Side-chain swaps in an antibody against a Clostridiales DUF448 protein

The binder covers a surface where a short strand, its neighboring loops and a helix lie side by side. The strand offers mostly nonpolar side chains, while the loops and helix bring several acidic ones. This surface belongs to a DUF448 domain-containing protein from a Clostridiales bacterium, and the binder is an antibody Fv made of heavy-chain and light-chain variable domains.

Target sequence: MTGKKVPMRTCIACRACKEKKDLLRIVKTNEGIVPDASGKLSGRGAYVCYDSVCVAKMKKTKALNRAFSCDVPESVYDGIEEAIKSENKS

Starting antibody: VH: EVQLVESGGGLVQPGGSLRLSCAASGFNVYYYDMHWVRQAPGKGLEWVARIYPAFKVTRYADSVKGRFTISADTSKNTAYLQMNSLRAEDTAVYYCSRPDGDHPGGLPVWGQGTLVTVSS VL: DIQMTQSPSSLSASVGDRVTITCRASQDINNLLAWYQQKPGKAPKLLIYSATSLQSGVPSRFSGSRSGTDFTLTISSLQPEDFATYYCQQALKLPYTFGQGTKVEIK

Predicted complex (target, then binder):
């Protein structure tokens, strides 16, 4: 009976369902693959936990390659991994 | 039509500072990992630093960590390398370079380089 | 860090010779290896990416190959404009590392 307005998404690595704001969104745009903290970028999105274990699994399995149907550069995976470490550090 | 142009090189005494610029055209630096690679006279190539503006991350070679700071100003479409506490072994031509998603495992775009000489 | 061991450090060859240059990575780097040509006073020029893929505008006499962690650049028929220093580089992880270079001299 109650309407639920909180957007939920699934982590690409561990498959946990969390509020959209609690996941890092990665977007394939026409100019490149980038993070999207605002959620406003147009393009296909993938979500990952702010958790180094999830990011390591995503990188090892190349999960973004499948999600975006393209060859995702290693530097993108490294950028995500470094960004999550920086976020958790503070 | 993608281009990188380095500037800011020159002669500086040990312990001094310089800031190098890498002006980009034909693409937006926000979406790319931008690299500095250096080459001492008569020597090979050494990777120095990388910034990835979209991810807000930087990385440095151990030889420069704590002394060099890489940054980018996306409004000017320019990457920078702030070099402090310069040593004679930092003498090199400094190149900026960028990967391309169409060239996995390679750096297809290089500037012409700017010479930094650290000498008393 | 991944070490790139490049050999030989220099060689001399005649126009028309087949030249091979090798790099060995200290660990698996998949196919994430590039070859560069550098002439005096110039920036490095990408020749080969992904170990075997020829960059646009590079003559077909250049080719790359991979066997495990061993990588080879071949020039099938050396031309006068090919005198230069050649570098391999791994692009699997930072810090990117280069071989020490191979100077090719034409006689």
């Amino acid at each position: 009976m109650t309407g639920k307005k909180v957007p939920m998404r699934t982590c690409i690595a561990c498959r946990a369902c969390k509020e959209k704001k609690d996941l890092l969104r990665i977007v394939k745009t026409n100019e490149g693959i980038v993070p999207d903290a605002s959620g406003k970028l147009s393009g296909r999105g993938a979500y990952v936990c702010y958790d180094s274990v999830c990011v390591a699994k995503m990188k090892k399995t190349k999960a973004l390659n499948r999600a975006f149907s393209c060859d995702v550069p290693e530097s993108v995976y490294d950028g995500i991994e470094e960004a999550i470490k920086s976020e958790n550090k503070s | 039509e993608v281009q990188l142009v380095e500037s800011g090189g020159g002669l500086v005494q040990p312990g001094g500072s310089l800031r190098l610029s890498c002006a980009a055209s034909g693409f937006n630096v926000y979406y790319y990992d931008m690299h500095w690679v250096r080459q001492a006279p008569g020597k090979g190539l050494e990777w120095v630093a990388r910034i990835y503006p979209a991810f807000k991350v930087t990385r440095y070679a151990d030889s420069v960590k704590g002394r060099f700071t890489i940054s980018a100003d996306t409004s000017k479409n320019t990457a920078y390398l702030q070099m402090n506490s310069l040593r004679a072994e930092d003498t090199a031509v400094y190149y900026c370079s960028r990967p391309d998603g169409d060239h996995p495992g390679g750096l297809p775009v290089w500037g012409q380089g700017t010479l930094v000489t650290v000498s008393s | 860090d991944i070490q790139m061991t490049q050999s030989p450090s220099s060689l001399s060859a005649s126009v028309g010779d087949r030249v091979t240059i090798t790099c060995r990575a200290s660990q698996d780097i998949n196919n994430l290896l590039a070859w560069y040509q550098q002439k005096p006073g110039k920036a490095p020029k990408l020749l080969i990416y992904s170990a075997t893929s020829l960059q646009s505008g590079v003559p077909s006499r250049f080719s790359g190959s991979r066997s495990g962690t061993d990588f080879t650049l071949t020039i099938s028929s050396l031309q006068p404009e090919d005198f230069a220093t050649y570098y391999c580089q791994q692009a699997l992880k930072l810090p990117y590392t280069f071989g020490q270079g191979t100077k090719v001299e034409i006689k």

Residues are numbered sequentially along each chain, not by an antibody convention. All structures and binding effects here are computed, and only experiments could confirm them.

At the start, heavy-chain Y31 and A54 lie against target V34, and heavy-chain F55 reaches from that strand to the helix. Heavy-chain D33 hydrogen-bonds to target S75, and heavy-chain R50 and R59 form salt bridges with target E82. Light-chain L32 and L92 rest on target E74. Each design is built on the current lead, initially this antibody, and compared with it.

The first design combines heavy-chain N28D and F55T with light-chain L92Q, and is predicted to bind far more weakly. No reliable pose emerges, so the new contacts are unknown. Threonine is much smaller than the ring that covered target V34, P35, G79 and I80, aspartate brings negative charge near target E31, and glutamine replaces the leucine against target E74. Any of these could contribute.

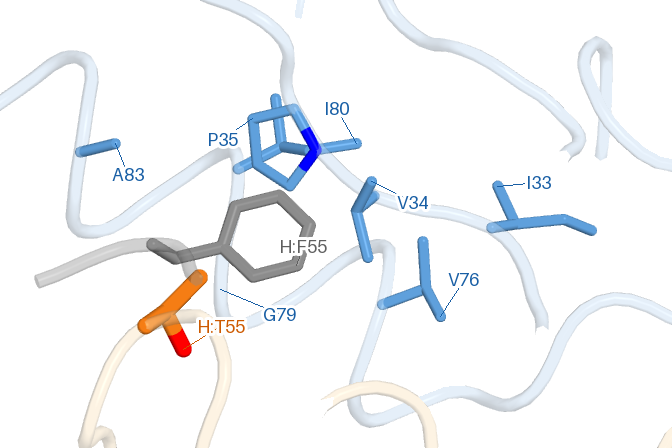
Heavy-chain F55T near target V34, P35, G79 and I80, with the old side chain in gray, the new one in orange and target residues in blue. Dashes in these pictures mark polar contacts in a single prediction; the text goes by what most predictions agree on, which may be fewer bonds.

Heavy-chain Y31L, in CDR-H1, is predicted to diminish binding sharply. Leucine touches target E31 and V34 just as tyrosine did, and heavy-chain F55 even adds a contact with target A83, so the contacts do not explain the loss. Tyrosine's broad ring and polar tip may suit this boundary between acidic and nonpolar surface better than a branched hydrocarbon does.

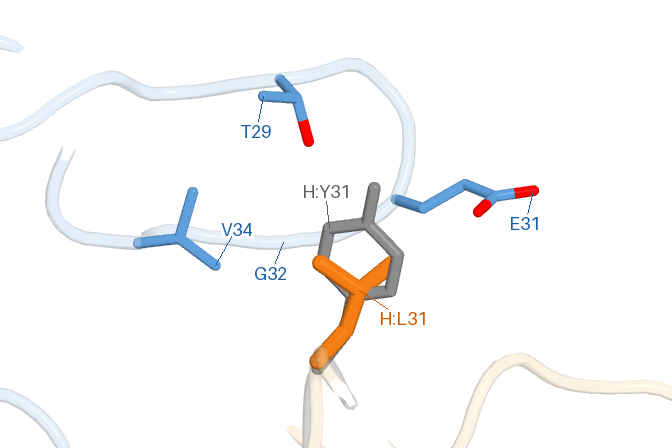
Heavy-chain Y31L beside target E31, G32 and V34.

Heavy-chain D102L and L107F with light-chain L32K are predicted to strengthen binding. In CDR-H3, L102 grazes target D71 where the aspartate had no lasting contact, and position 107 stays off the target. Light-chain K32 lies against target E74, as the leucine did. Heavy-chain P104 now meets target D71 and heavy-chain F55 meets target A83, although heavy-chain D33 loses its hydrogen bond. Removing an acid and adding a base plausibly suits this acidic region, but the credit cannot be divided. This design becomes the current lead.

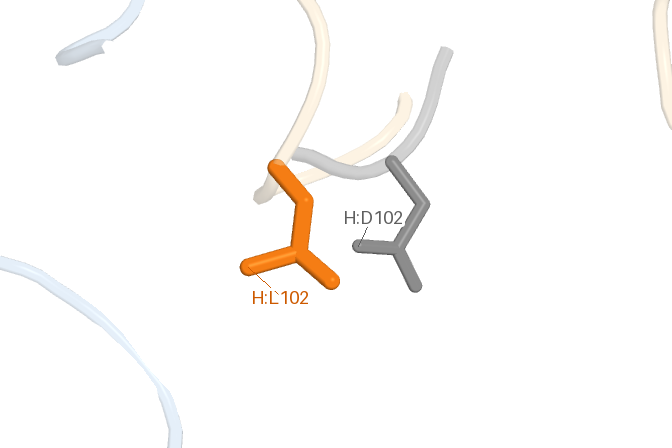
Heavy-chain D102L, with no target residue near enough to be drawn.

For heavy-chain F27N, Y31H and P104K, the predicted effect is negative. Position 27 loses its faint touch on target E31, while histidine keeps the tyrosine's partners, target E31 and V34. Lysine gains a salt bridge with target D71 but gives up the proline's packing against target P73. A new charge pair is thus no guarantee of improvement: here it may be outweighed by a smaller ring at 31 or a looser CDR-H3.

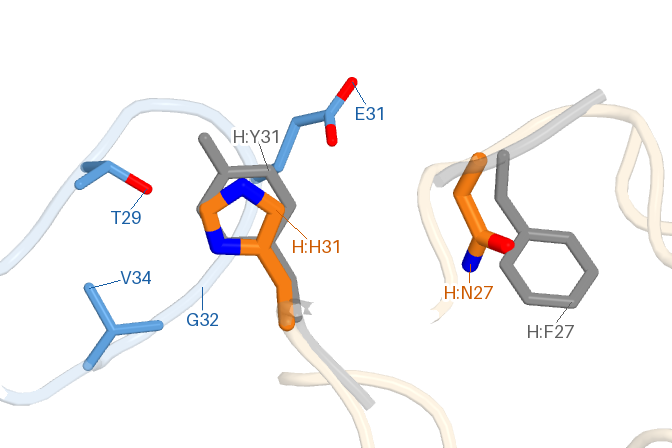
Heavy-chain Y31H and F27N, shown with target T29, E31, G32 and V34.

A design with heavy-chain N28K and G101F and light-chain K32W is far inferior by the score. It cannot be placed on the target with confidence. Heavy-chain N28 and G101 had only brushed target E31 and P73, respectively, and light-chain K32 had rested on target E74. Two large rings may crowd the interface, and the tryptophan also removes a positive charge next to an acid.

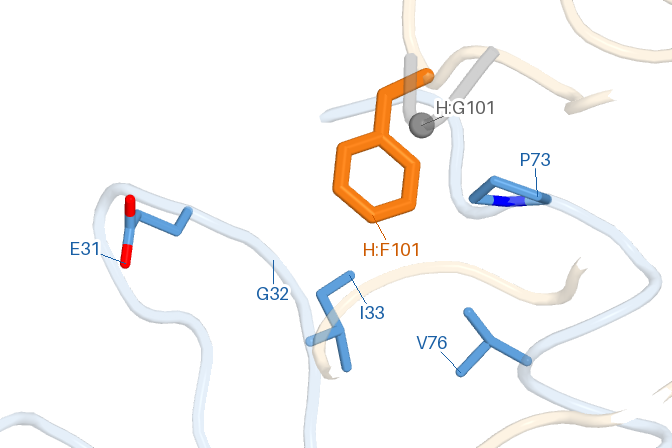
Heavy-chain G101F among target E31, G32, I33, P73 and V76.

Heavy-chain Y31W, A54L and L102Y together are predicted to weaken binding greatly. Again the pose is too uncertain to read. The tyrosine and alanine both lay against target V34, with the alanine also on target P35, while the leucine only skimmed target D71. All three swaps add bulk, and enlarging two side chains that share one valine could keep the surfaces from closing.

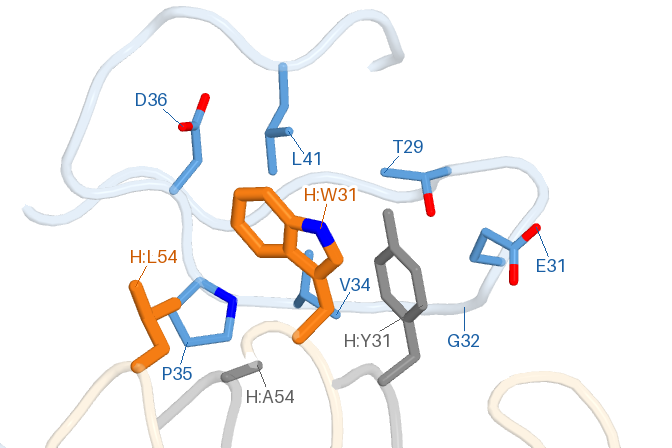
Heavy-chain Y31W and A54L around target E31, V34 and P35.

With heavy-chain N28K and P99D and light-chain T52D, predicted binding is about unchanged. Lysine only brushes target E31, as asparagine did, and the other two positions stay out of steady contact. Elsewhere, heavy-chain Y30 reaches target V34, heavy-chain D33 regains target S75, and heavy-chain Y52 hydrogen-bonds to the backbone of target I33. In exchange, heavy-chain R50 loses its salt bridge to target E82, and heavy-chain F55 and V57 leave target A83. Gains and losses may cancel, and the current lead stays.

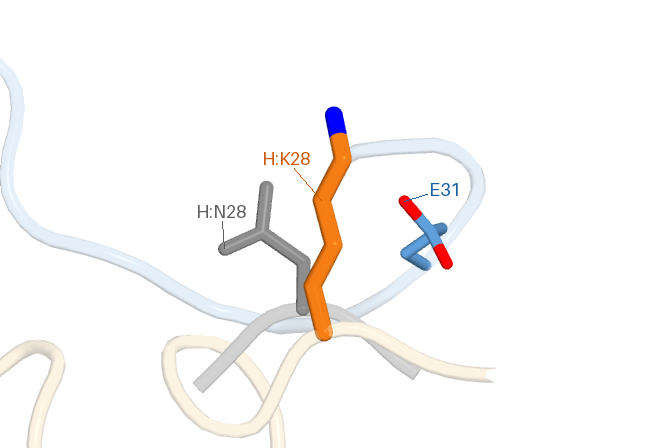
Heavy-chain N28K next to target E31.

Light-chain K93G, in CDR-L3, is predicted to make the antibody bind more weakly. The lysine had no steady partner and the glycine only just reaches target D78, so direct contacts say little. In this setting, losing a positive charge near an acidic helix, or making the loop more flexible, might carry a cost.

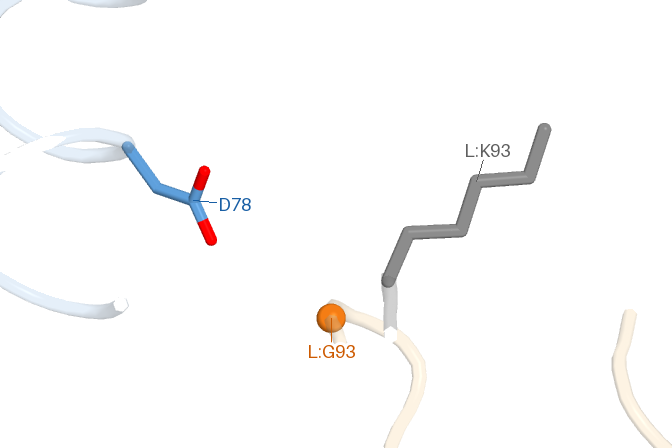
Light-chain K93G near target D78.

The predicted effect of heavy-chain A54W and F55S with light-chain K32H is strongly negative. No dependable pose is found. In the current lead, heavy-chain A54 fits against target V34 and P35, and heavy-chain F55 spreads over these and target V76, G79, I80 and A83. Moving the large ring one position along CDR-H2 probably leaves that nonpolar patch uncovered and crowds the strand. Histidine also gives up most of the lysine's charge beside target E74.

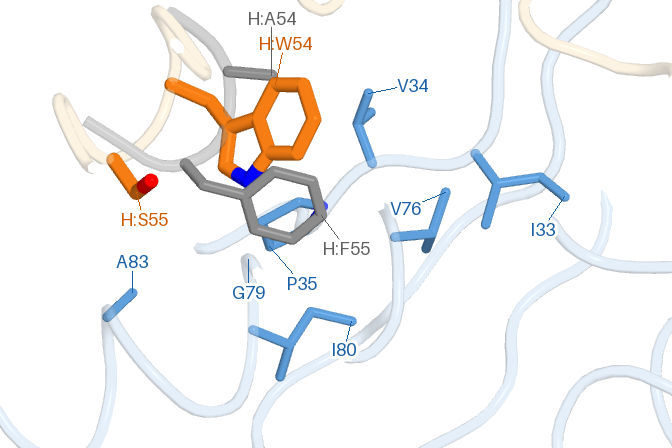
Heavy-chain F55S and A54W facing target V34, P35, V76, G79 and I80.

Heavy-chain P99S, at the base of CDR-H3, is predicted to boost binding. Neither residue holds a contact with the target, but the pose shifts. Heavy-chain Y30 settles on target V34, heavy-chain D33 recovers its hydrogen bond to target S75, and heavy-chain R50 moves to that serine, leaving target E82. Heavy-chain F55 and V57 let go of target A83. Removing proline's backbone constraint may let the antibody reseat itself. The design containing P99D showed a similar rearrangement without a net gain, so the replacement or its companion swaps probably matter too. The serine design is now the current lead.

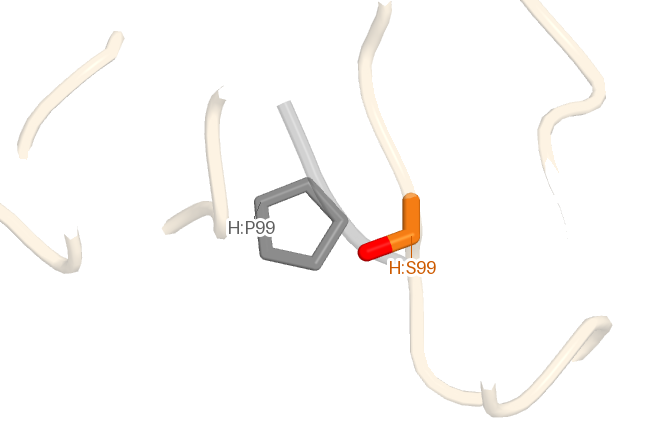
Heavy-chain P99S, with no target residue close enough to show.

Heavy-chain Y30H is inferior by the score. The tyrosine lay firmly against target V34, whereas the smaller, more polar histidine hardly reaches it. Heavy-chain R50 gains a hydrogen bond to target S75, and heavy-chain F55 and V57 add contacts with target I33 and S75, respectively. These apparently do not make up for poorer cover of the valine.

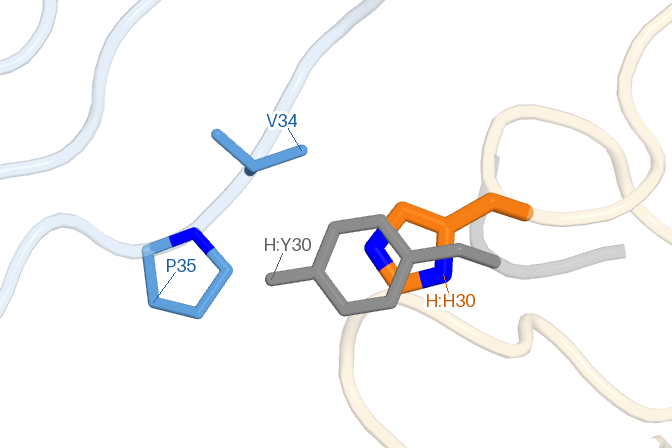
Heavy-chain Y30H beside target V34 and P35.

The antibody carrying heavy-chain N28R, F55Y and R59Y is predicted to bind much more weakly. Its position on the target is unresolved. N28 was marginal, but F55 sat among target I26, V34, P35, V76, G79 and I80, where an added hydroxyl may find neither room nor a partner. R59 by now formed a salt bridge with target D78, which tyrosine cannot supply. Either loss is plausible, and this design cannot separate them.

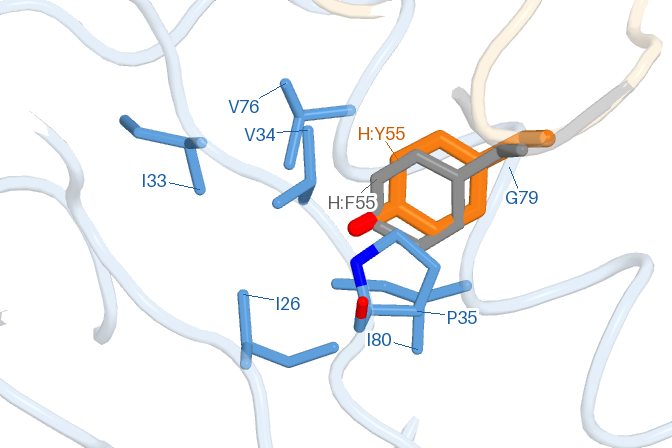
Heavy-chain F55Y among target I26, V34, P35, V76, G79 and I80.

Heavy-chain M34I makes essentially no difference to predicted binding. Neither side chain has a steady target contact, as expected for a position that usually faces the antibody's core. The swap is not kept.

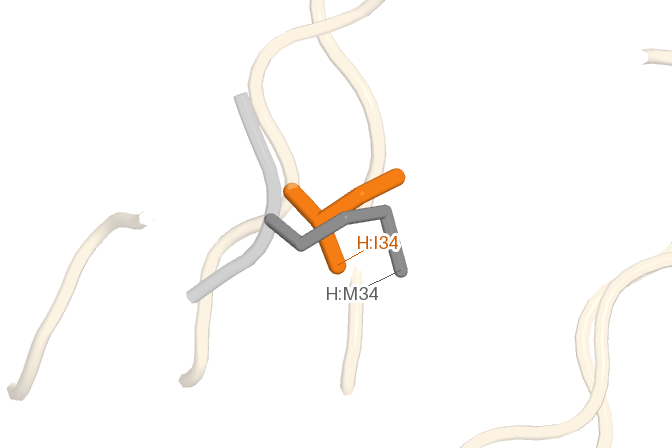
Heavy-chain M34I, with no target residue within drawing range.

Heavy-chain G101Q with light-chain A91L and K93G is superior by the score. Where glycine had no steady contact, glutamine lies against target G32 and P73 and hydrogen-bonds to target S75. Its neighbor, heavy-chain L102, gains target K28, N30 and E31. Light-chain L91 stays off the target, and light-chain G93 merely grazes target E74. Since K93G alone was unfavorable in an earlier lead, the new CDR-H3 contacts are the likeliest explanation, though no design isolates them. A slender, polar side chain may fit where the phenylalanine tried earlier could not. All three swaps enter the current lead.

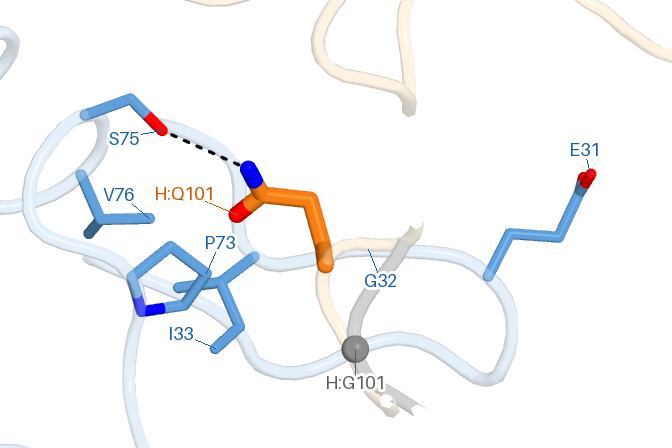
Heavy-chain G101Q with target G32, P73 and S75, the old binder laid onto the new pose.

Heavy-chain F55I is predicted to weaken binding severely. Isoleucine keeps target P35 and G79 but loses target I26, V34, V76 and I80. Heavy-chain Y31 also slips off target G32, and heavy-chain V57 and R59 lose packing against target D78. New hydrogen bonds, from heavy-chain Q101 to the target I33 backbone and from light-chain Y96 to target E74, do not rescue the design. Being nonpolar seems insufficient here without the ring's reach and flat shape.

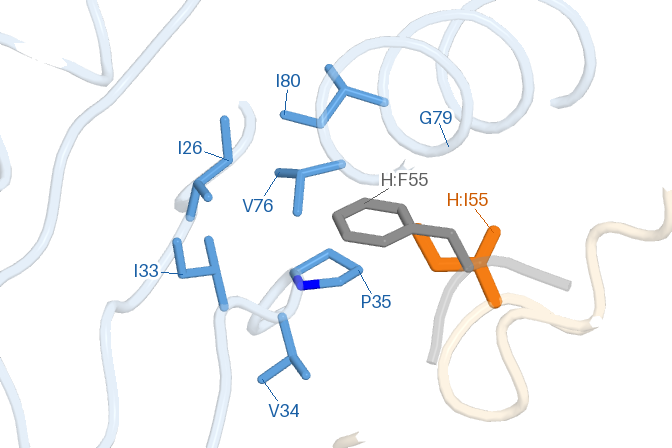
Heavy-chain F55I facing target I26, V34, P35, V76, G79 and I80.

The best design overall therefore carries heavy-chain P99S, G101Q, D102L and L107F with light-chain L32K, A91L and K93G. It is predicted to bind far more tightly than the starting antibody, and its interface is modelled with confidence.

Final antibody: VH: EVQLVESGGGLVQPGGSLRLSCAASGFNVYYYDMHWVRQAPGKGLEWVARIYPAFKVTRYADSVKGRFTISADTSKNTAYLQMNSLRAEDTAVYYCSRSDQLHPGGFPVWGQGTLVTVSS VL: DIQMTQSPSSLSASVGDRVTITCRASQDINNKLAWYQQKPGKAPKLLIYSATSLQSGVPSRFSGSRSGTDFTLTISSLQPEDFATYYCQQLLGLPYTFGQGTKVEIK

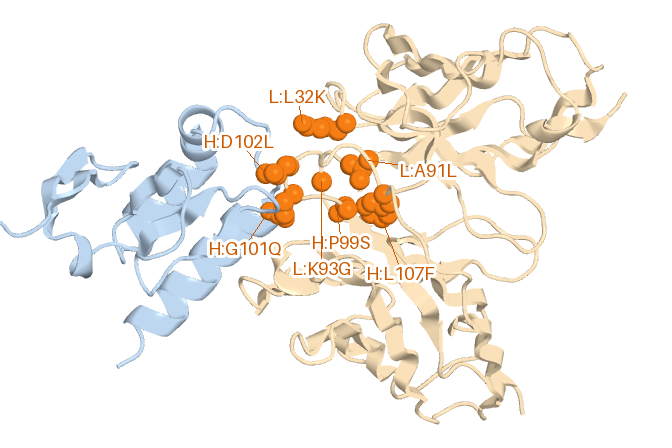
The whole final complex, with the target in pale blue, the binder in pale orange and side chains that differ from the start as orange spheres.

Above all, the predictions favor phenylalanine at heavy-chain 55, filling the nonpolar patch between the target's strand and helix. They favor tyrosines at heavy-chain 30 and 31 against target V34, alongside a small residue at heavy-chain 54. In the preferred CDR-H3, serine replaces proline at 99, Q101 shares target S75 with heavy-chain D33, L102 covers the target from K28 to I33, and P104 meets target D71 and P73. Polar contacts complete the modelled interface: heavy-chain Y32 with target E31, heavy-chain Y52 with the target I33 backbone, heavy-chain R50 and R59 with target D78, and light-chain K32 with target D71.

The predictions argue against replacing the rings at heavy-chain 30, 31 and 55. Less certainly, because those swaps came in groups, they discourage bulk at heavy-chain 54, a large ring at heavy-chain 101, and removing the positive charges that face the target's acids.